Interviewer: How does a nanobody grip a site that combines an exposed strand edge, hydrophobic side chains and scattered charges?

Designer: It has to match backbone hydrogen bonds, shape and charge together. That is the problem on this molybdenum cofactor biosynthesis protein from Actinomycetes. All structures and outcomes here are computed predictions, not measurements.

Interviewer: The target sequence is: MAEKTDTTDLLGRDASHELDDVNEPDDAFLFASEKEQSVQAPRRALVVIVTDHPDDTAQDTSRLAGELLAEADFTVDGAVIVRSKKSKIRQAIETGVVGGVDLVLTIGGTGVGPRDKTPEATRAVLDQMVPGVAQALRSSGQACGAVDACTSRGISGVSGSTVIVNVASSRAAVRDGMATLTPLVHYLVDQLQKSSV

The starting nanobody is: DVQLVESGGGLVQPGGSLRLSCAASGFTSSIESMSWFRQAPGKEREFIGAISLDDGSTYYADSEKGRFTISRDNSKNTLYLQMNSLRPEDTAVYYCAASDLFIIHYPGYYDYWGQGTLVTVSS

The two are predicted to dock like this:
Amino acid sequence: MAEKTDTTDLLGRDASHELDDVNEPDDAFLFASEKEQSVQAPRRALVVIVTDHPDDTAQDTSRLAGELLAEADFTVDGAVIVRSKKSKIRQAIETGVVGGVDLVLTIGGTGVGPRDKTPEATRAVLDQMVPGVAQALRSSGQACGAVDACTSRGISGVSGSTVIVNVASSRAAVRDGMATLTPLVHYLVDQLQKSSV
Amino acid sequence: DVQLVESGGGLVQPGGSLRLSCAASGFTSSIESMSWFRQAPGKEREFIGAISLDDGSTYYADSEKGRFTISRDNSKNTLYLQMNSLRPEDTAVYYCAASDLFIIHYPGYYDYWGQGTLVTVSS
């Protein structure tokens, strides 16, 4: 018998509950003494790998992306591997958006080939375009010689509270792109969480 | 309705082998993958591996690579987990899961789960 699972099962406990009651009559509250200040929850990411060849290369890409995201203070919820079909790419991105991750990172499908559909699938999901992130990725790729990053049709933007960024699939594009995009994504997530300009 | 029923669990000695089965029924055309997870007492549910229902591609967690094999029998709509060289640390409840996407790593993205089958590895 199958059982549906809650997508929040992977979330850790809210750190605001790490109070030490030994000190005190402050069960209803927190101050002063041992509380943690405003504890920032780790930012969550979903990796979407777009490939028609879901083999060891996809596994290696998932591992590389996960390591680089963890170094940049993201918790990776998982990886989704999809063939390069617009509807499947969109479904994978939407899974992250509905799941409430802070970043959906897509890898692959950003070239000019007849099967490259990631920008088109992504555009269908975005509420706001934030082209500066994609431009930064192209500029950095040019500087480091990642040709597929430099010529990428990838886009970037926001859907709800989720930042979505397309990255080209070469190892160089992923490594350089992650160093470039992660501080920009943290900045955008900060903006999405604040109520004032 | 999608139903997943695991079987084949039991007591096995260290170094032994065990084959788990997951009988699946009620799949719609939208189901893209099946996977195995396990949960040891006091620990989070852990990904073991997954198989694509489209082309049979498999993915395994790094820690289980080489000892466990996932396979599927299309004629019986059954997923298998062959476990070799079992250790006491493999003691857990083993779950079969299914999803509309080919997902690796995390249980929170799976829509359908079986009830689990207990595997105990001890002398």
């Amino acid at each position: 018998m199958a059982e549906k699972t809650d997508t929040t099962d992977l979330l850790g406990r809210d750190a605001s509950h790490e109070l030490d009651d030994v000190n005190e009559p402050d069960d209803a509250f927190l101050f002063a003494s041992e509380k943690e200040q405003s504890v920032q929850a780790p930012r969550r990411a979903l990796v979407v790998i777009v490939t028609d060849h879901p083999d060891d290369t996809a596994q290696d890409t998932s591992r590389l992306a996960g390591e680089l995201l963890a170094e940049a203070d993201f918790t990776v919820d998982g990886a989704v591997i999809v063939r390069s079909k617009k509807s499947k790419i969109r479904q994978a991105i939407e899974t992250g958006v509905v799941g409430g991750v802070d970043l959906v990172l897509t890898i692959g499908g950003t070239g000019v080939g007849p099967r490259d559909k990631t920008p088109e699938a992504t555009r269908a999901v975005l509420d706001q375009m934030v082209p500066g992130v994609a431009q930064a990725l192209r500029s950095s790729g040019q500087a480091c010689g990642a040709v597929d990053a430099c010529t990428s049709r990838g886009i970037s933007g926001v859907s709800g509270s989720t930042v979505i960024v397309n990255v080209a699939s070469s190892r160089a594009a992923v490594r350089d792109g992650m160093a470039t995009l992660t501080p920009l994504v943290h900045y955008l997530v900060d903006q999405l969480q604040k109520s004032s300009v | 309705d999608v139903q997943l029923v695991e079987s084949g669990g039991g007591l096995v000695q260290p170094g032994g082998s065990l084959r788990l089965s997951c009988a699946a029924s009620g799949f719609t055309s939208s189901i893209e993958s099946m996977s195995w997870f396990r949960q040891a007492p006091g620990k989070e549910r852990e990904f073991i591996g997954a198989i694509s229902l489209d082309d049979g591609s498999t993915y395994y967690a790094d820690s289980e690579k080489g000892r466990f094999t996932i396979s599927r029998d299309n004629s019986k709509n059954t997923l298998y987990l062959q476990m070799n060289s079992l250790r006491p640390e493999d003691t857990a409840v083993y779950y079969c899961a299914a999803s509309d996407l080919f997902i690796i790593h995390y249980p929170g993205y799976y829509d359908y789960w079986g009830q689990g089958t207990l595997v105990t590895v001890s002398s």

Numbering each chain sequentially, without an antibody scheme, how do they meet?

Designer: The binder's CDR3 pairs with the target's strand backbone at A79 and I81. Binder residues E32, D54 and D62 form salt bridges with target K88, R83 and R63, respectively.

Interviewer: The first trial is F102Y, in CDR3. F102 lies against target I81 and pairs with its backbone. What happens?

Designer: Predicted binding is about the same. The pose shifts and binder H105 meets target G78, but Y102 keeps the contacts with I81, so the hydroxyl seems to add little. The start remains the running best.

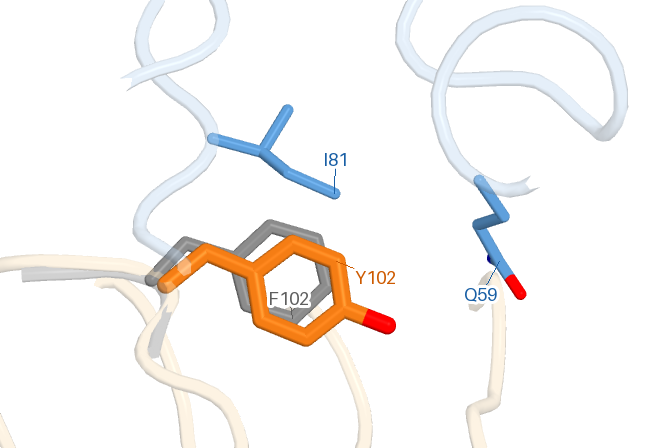
F102Y beside target Q59 and I81, with the old side chain gray, the new one orange and target residues blue. Only one of the repeated predictions is pictured each time, with dashes for its possible hydrogen bonds; a bond that most other predictions lack is treated as absent in the text.

Interviewer: What about L101I+Y106N? In CDR3, L101 nestles against target V80, Q91 and T95, while Y106 touches target L10 and D77.

Designer: The pair is computed to be roughly neutral and is not kept. In a shifted pose, I101 has the same partners, while N106 loses L10 but hydrogen-bonds to the D77 backbone. Gains and losses may cancel.

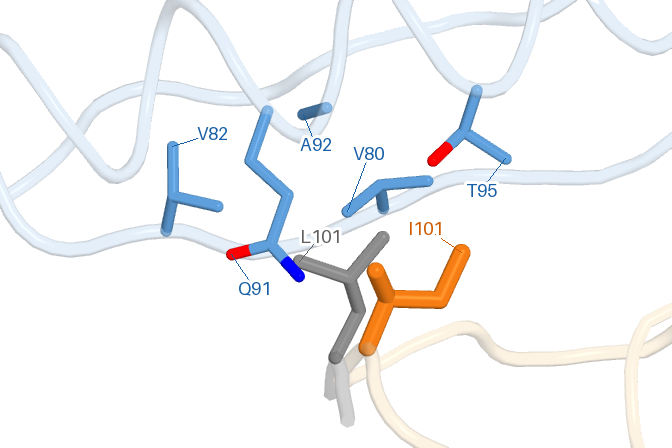
L101I among target V80, V82, Q91, A92 and T95.

Interviewer: E32 in CDR1 forms the salt bridge to K88, on a target helix. How does E32V fare?

Designer: It is predicted to bind worse. Valine finds no lasting contact with the target, and the missing charge pair is the likely cost.

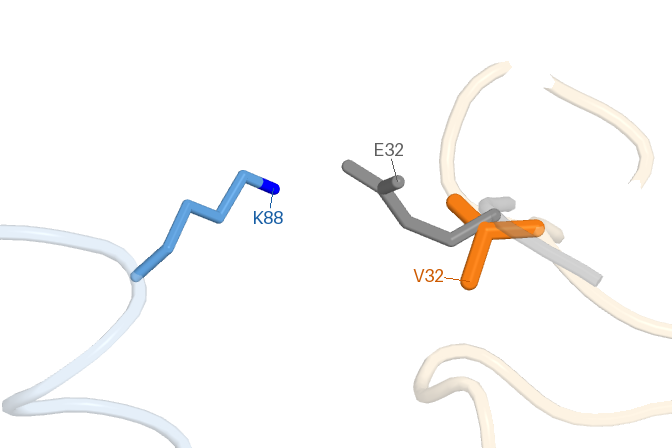
E32V near target K88.

Interviewer: And E32R, replacing that same partner of K88?

Designer: Predicted binding is weaker here too. R32 puts a positive charge near the lysine, probably repelling it, and the bridge from binder D54 to target R83 also disappears.

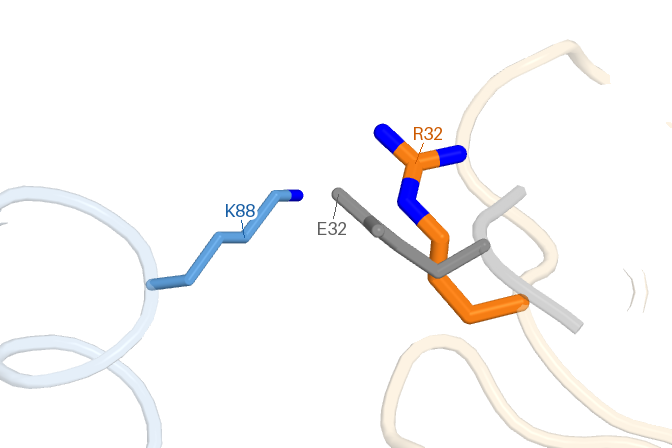
E32R near target K88.

Interviewer: Y109 in CDR3 rests on target L46 and T95 and hydrogen-bonds to target D77. What does Y109F do?

Designer: That change is computed to be unfavorable. The ring still meets L46 and T95 and adds target G96, but without the hydroxyl the bond to D77 is gone. Packing apparently cannot replace it.

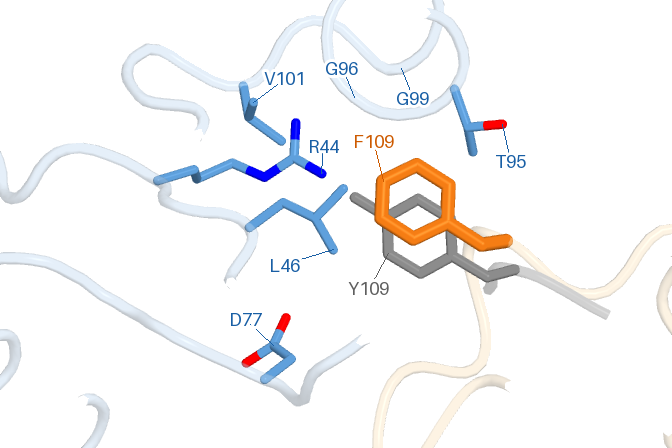
Y109F with target L46, D77, T95 and G96.

Interviewer: I104 in CDR3 touches target A79 and pairs with its backbone. What about I104W?

Designer: This is expected to be a weaker binder. The pose moves, the backbone bond is lost, and W104 only grazes A79. The bulky ring may be hard to fit beside the paired strands.

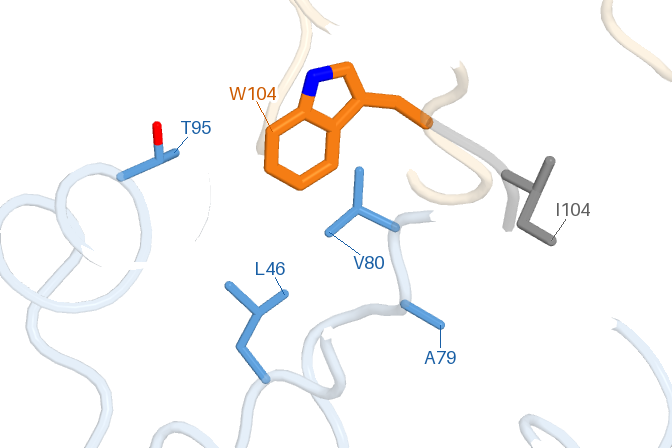
I104W near target L46, A79, V80 and T95, with the old binder overlaid on the new pose.

Interviewer: G108, also in CDR3, just brushes target T5, D6, T7 and L10. What comes of G108I?

Designer: It is predicted to bind worse. The binder shifts, and isoleucine makes only faint contact with target D77. The loop may need glycine's flexibility, though the contacts don't settle this.

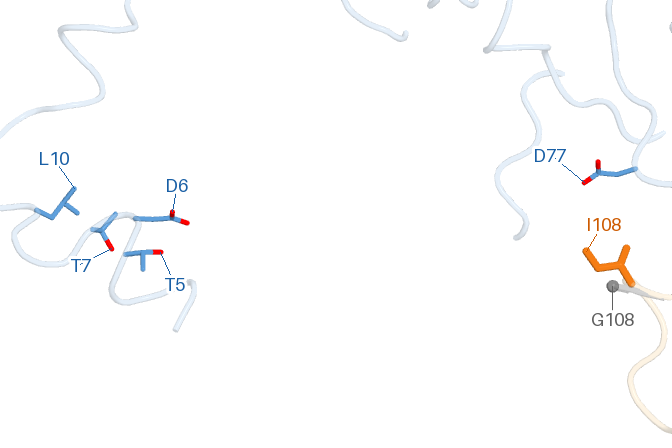
G108I with target T5, D6, T7, L10 and D77.

Interviewer: Back at the isoleucine that sits on target A79 and bonds to its backbone, what does I104Y give?

Designer: Predicted binding is much weaker. Yet Y104 keeps the backbone bond, contacts target Q59, A79 and I81, and hydrogen-bonds to target S62. Those contacts don't explain the result, though with tryptophan it suggests that large rings suit this position poorly.

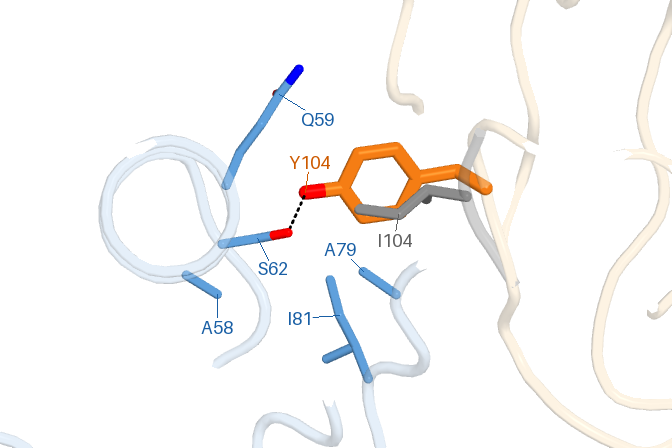
I104Y among target A58, Q59, S62, A79 and I81.

Interviewer: Next is D100E+H105G, in CDR3. D100 lightly touches target K88 and Q91, and H105 skims target G78.

Designer: The pair is computed to be favorable and replaces the start as the running best. E100 makes a hydrogen bond with K88 involving backbone, and G105 lies loosely by target D77 and G78. Binder Y106 gains a backbone-to-backbone bond with D77. Glycine may let the strand pairing extend, but neither change can be credited alone.

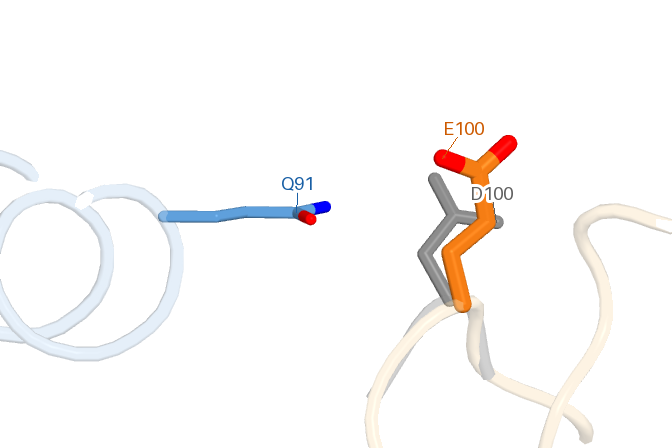
D100E near target Q91.

Interviewer: On that background, F102 still lies on target I81 and pairs with its backbone. What does F102Y do now?

Designer: Predicted binding is essentially unchanged, so phenylalanine stays. Tyrosine makes the same contacts, suggesting that either ring serves.

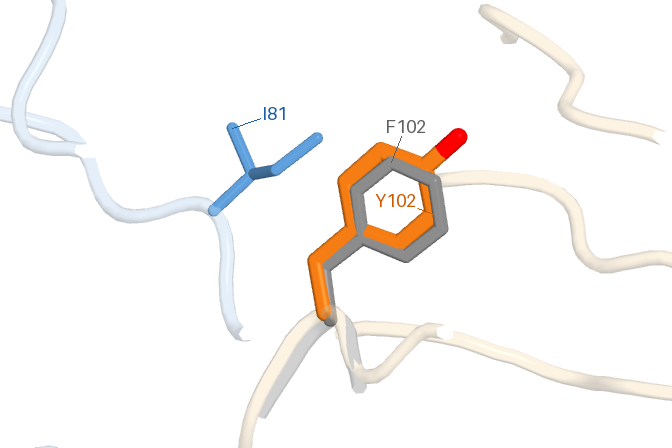
F102Y beside target I81.

Interviewer: Y109 now presses against target L46, D77 and T95, still hydrogen-bonding to D77. What about Y109D?

Designer: It is predicted to bind far worse than the running best. In a shifted pose, D109 touches and hydrogen-bonds to T95 but loses L46 and D77, and binder Y106 loses its backbone bond to D77. Removing the ring and bringing a negative charge toward D77 probably both hurt.

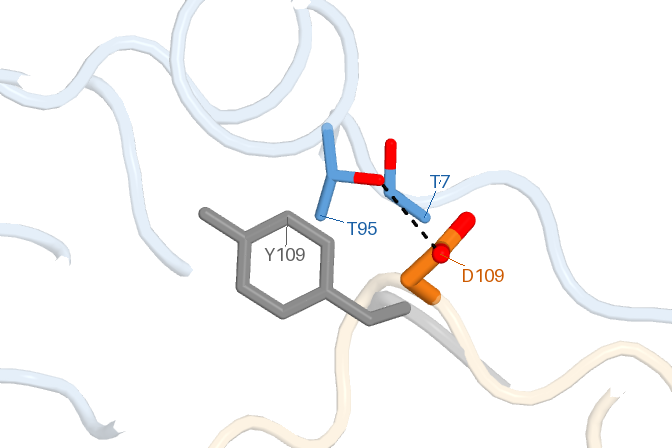
Y109D near target T7 and T95, with the old binder overlaid on the new pose.

Interviewer: And E32Q+L101V? E32 bridges to target K88, while L101 now sits against target V80, Q91 and A92.

Designer: That design is expected to be a much weaker binder. The pose changes, Q32 hardly reaches K88, and V101 retains only Q91. The lost charge fits the earlier results at position 32, and valine may be too short, but their shares cannot be separated.

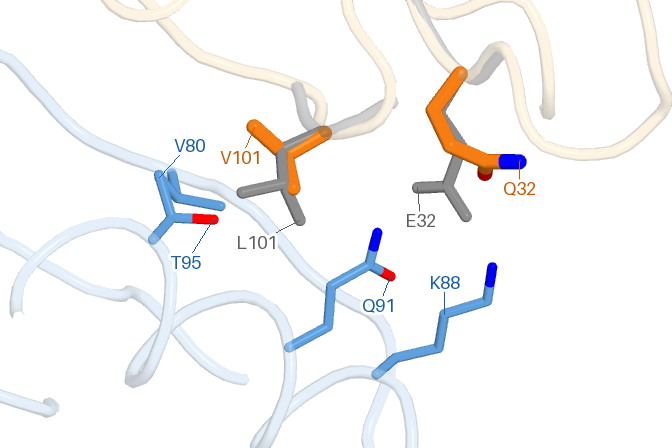
E32Q+L101V with target V80, K88, Q91 and T95, with the old binder overlaid on the new pose.

Interviewer: What if Y109M replaces the tyrosine that contacts target L46 and T95 and bonds to D77?

Designer: The change is computed to be strongly unfavorable. The pose shifts, and methionine reaches target L46, V80 and T95 without bonding to D77. Taken together, the substitutions here suggest that both ring and hydroxyl matter.

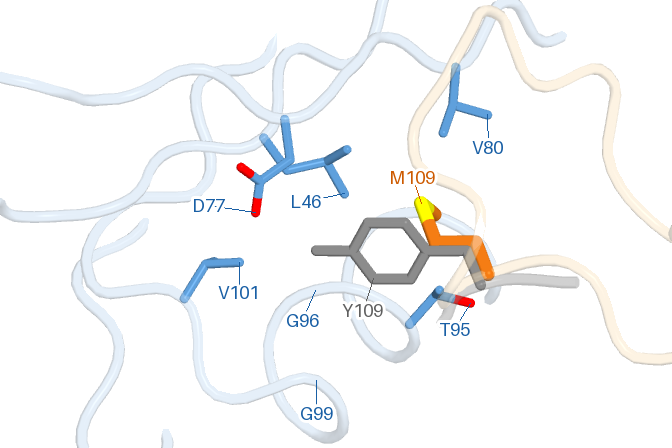
Y109M with target L46, D77, V80 and T95.

Interviewer: In the running best, I104 holds target A79 through just its backbone bond. How does I104A fare?

Designer: Predicted binding is stronger, and the change joins the running best. Alanine keeps that bond, while Y59 in the binder's CDR2 gains a hydrogen bond to target S62 and packing against target I81. A small side chain plausibly leaves room for Y59, consistent with the results for large rings.

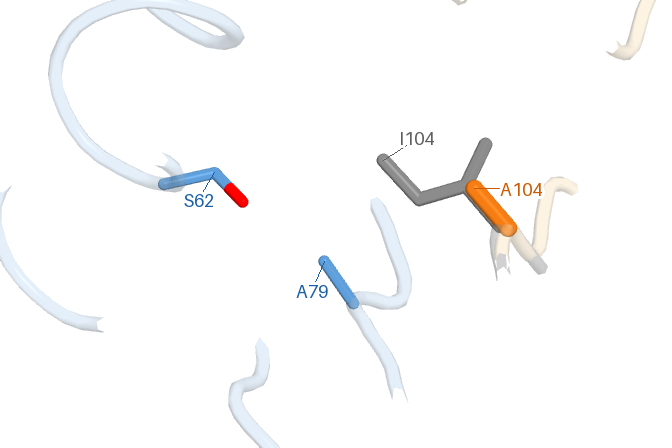
I104A near target S62 and A79.

Interviewer: Y106 leans on target D77 and pairs with its backbone. What does Y106R do?

Designer: It is predicted to bind better and is carried forward. R106 keeps those contacts and adds a salt bridge to D77. That seems to outweigh the nearby positive charge of target R44 and the loss of binder Y109's packing against target L46.

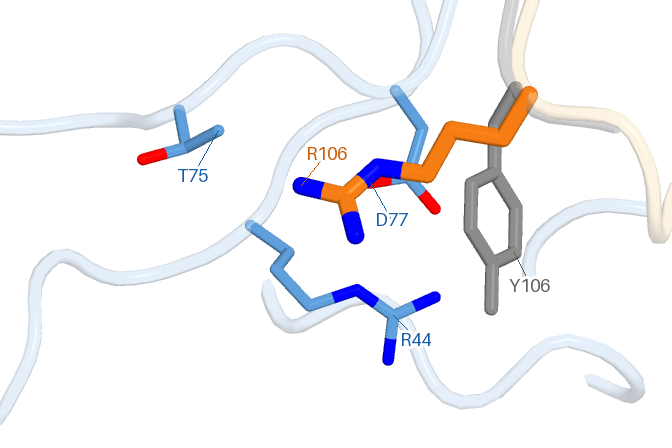
Y106R with target R44, T75 and D77.

Interviewer: Which design is best overall?

Designer: The one carrying D100E+I104A+H105G+Y106R. It is expected to be a much stronger binder than the start, and its interface is predicted with confidence.

Its sequence is: DVQLVESGGGLVQPGGSLRLSCAASGFTSSIESMSWFRQAPGKEREFIGAISLDDGSTYYADSEKGRFTISRDNSKNTLYLQMNSLRPEDTAVYYCAASELFIAGRPGYYDYWGQGTLVTVSS

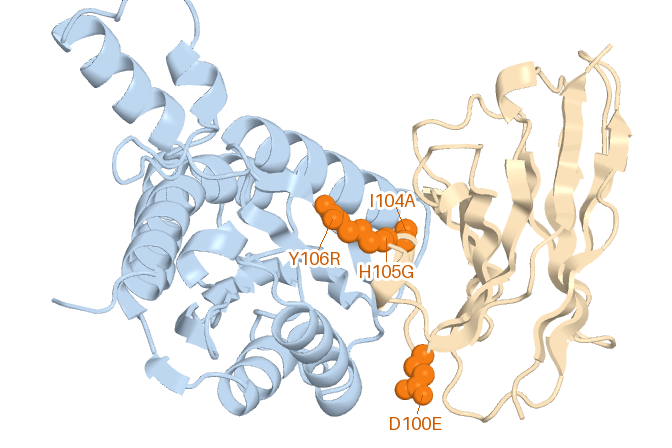
The whole final complex, with the target pale blue, the binder pale orange and side chains that differ from the start as orange spheres.

Interviewer: So what does this target want from a binder?

Designer: The predictions favor a CDR3 that pairs its backbone with target I81, A79 and D77 through binder positions 102, 104 and 106. Phenylalanine or tyrosine serves at 102, small alanine is preferred at 104, and arginine at 106 complements D77. Binder L101 covers the hydrophobic patch around target V80, Y109 supplies a ring and a hydroxyl for D77, and E100 with G105 is favored as a pair.

Around that core, the binder's acidic E32, D54, D55 and D62 meet target K88, R83 and R63, and its Y59 bonds to target S62. The predictions argue against removing or reversing the charge at binder position 32, placing large rings at 104, putting isoleucine in place of G108, or replacing Y109.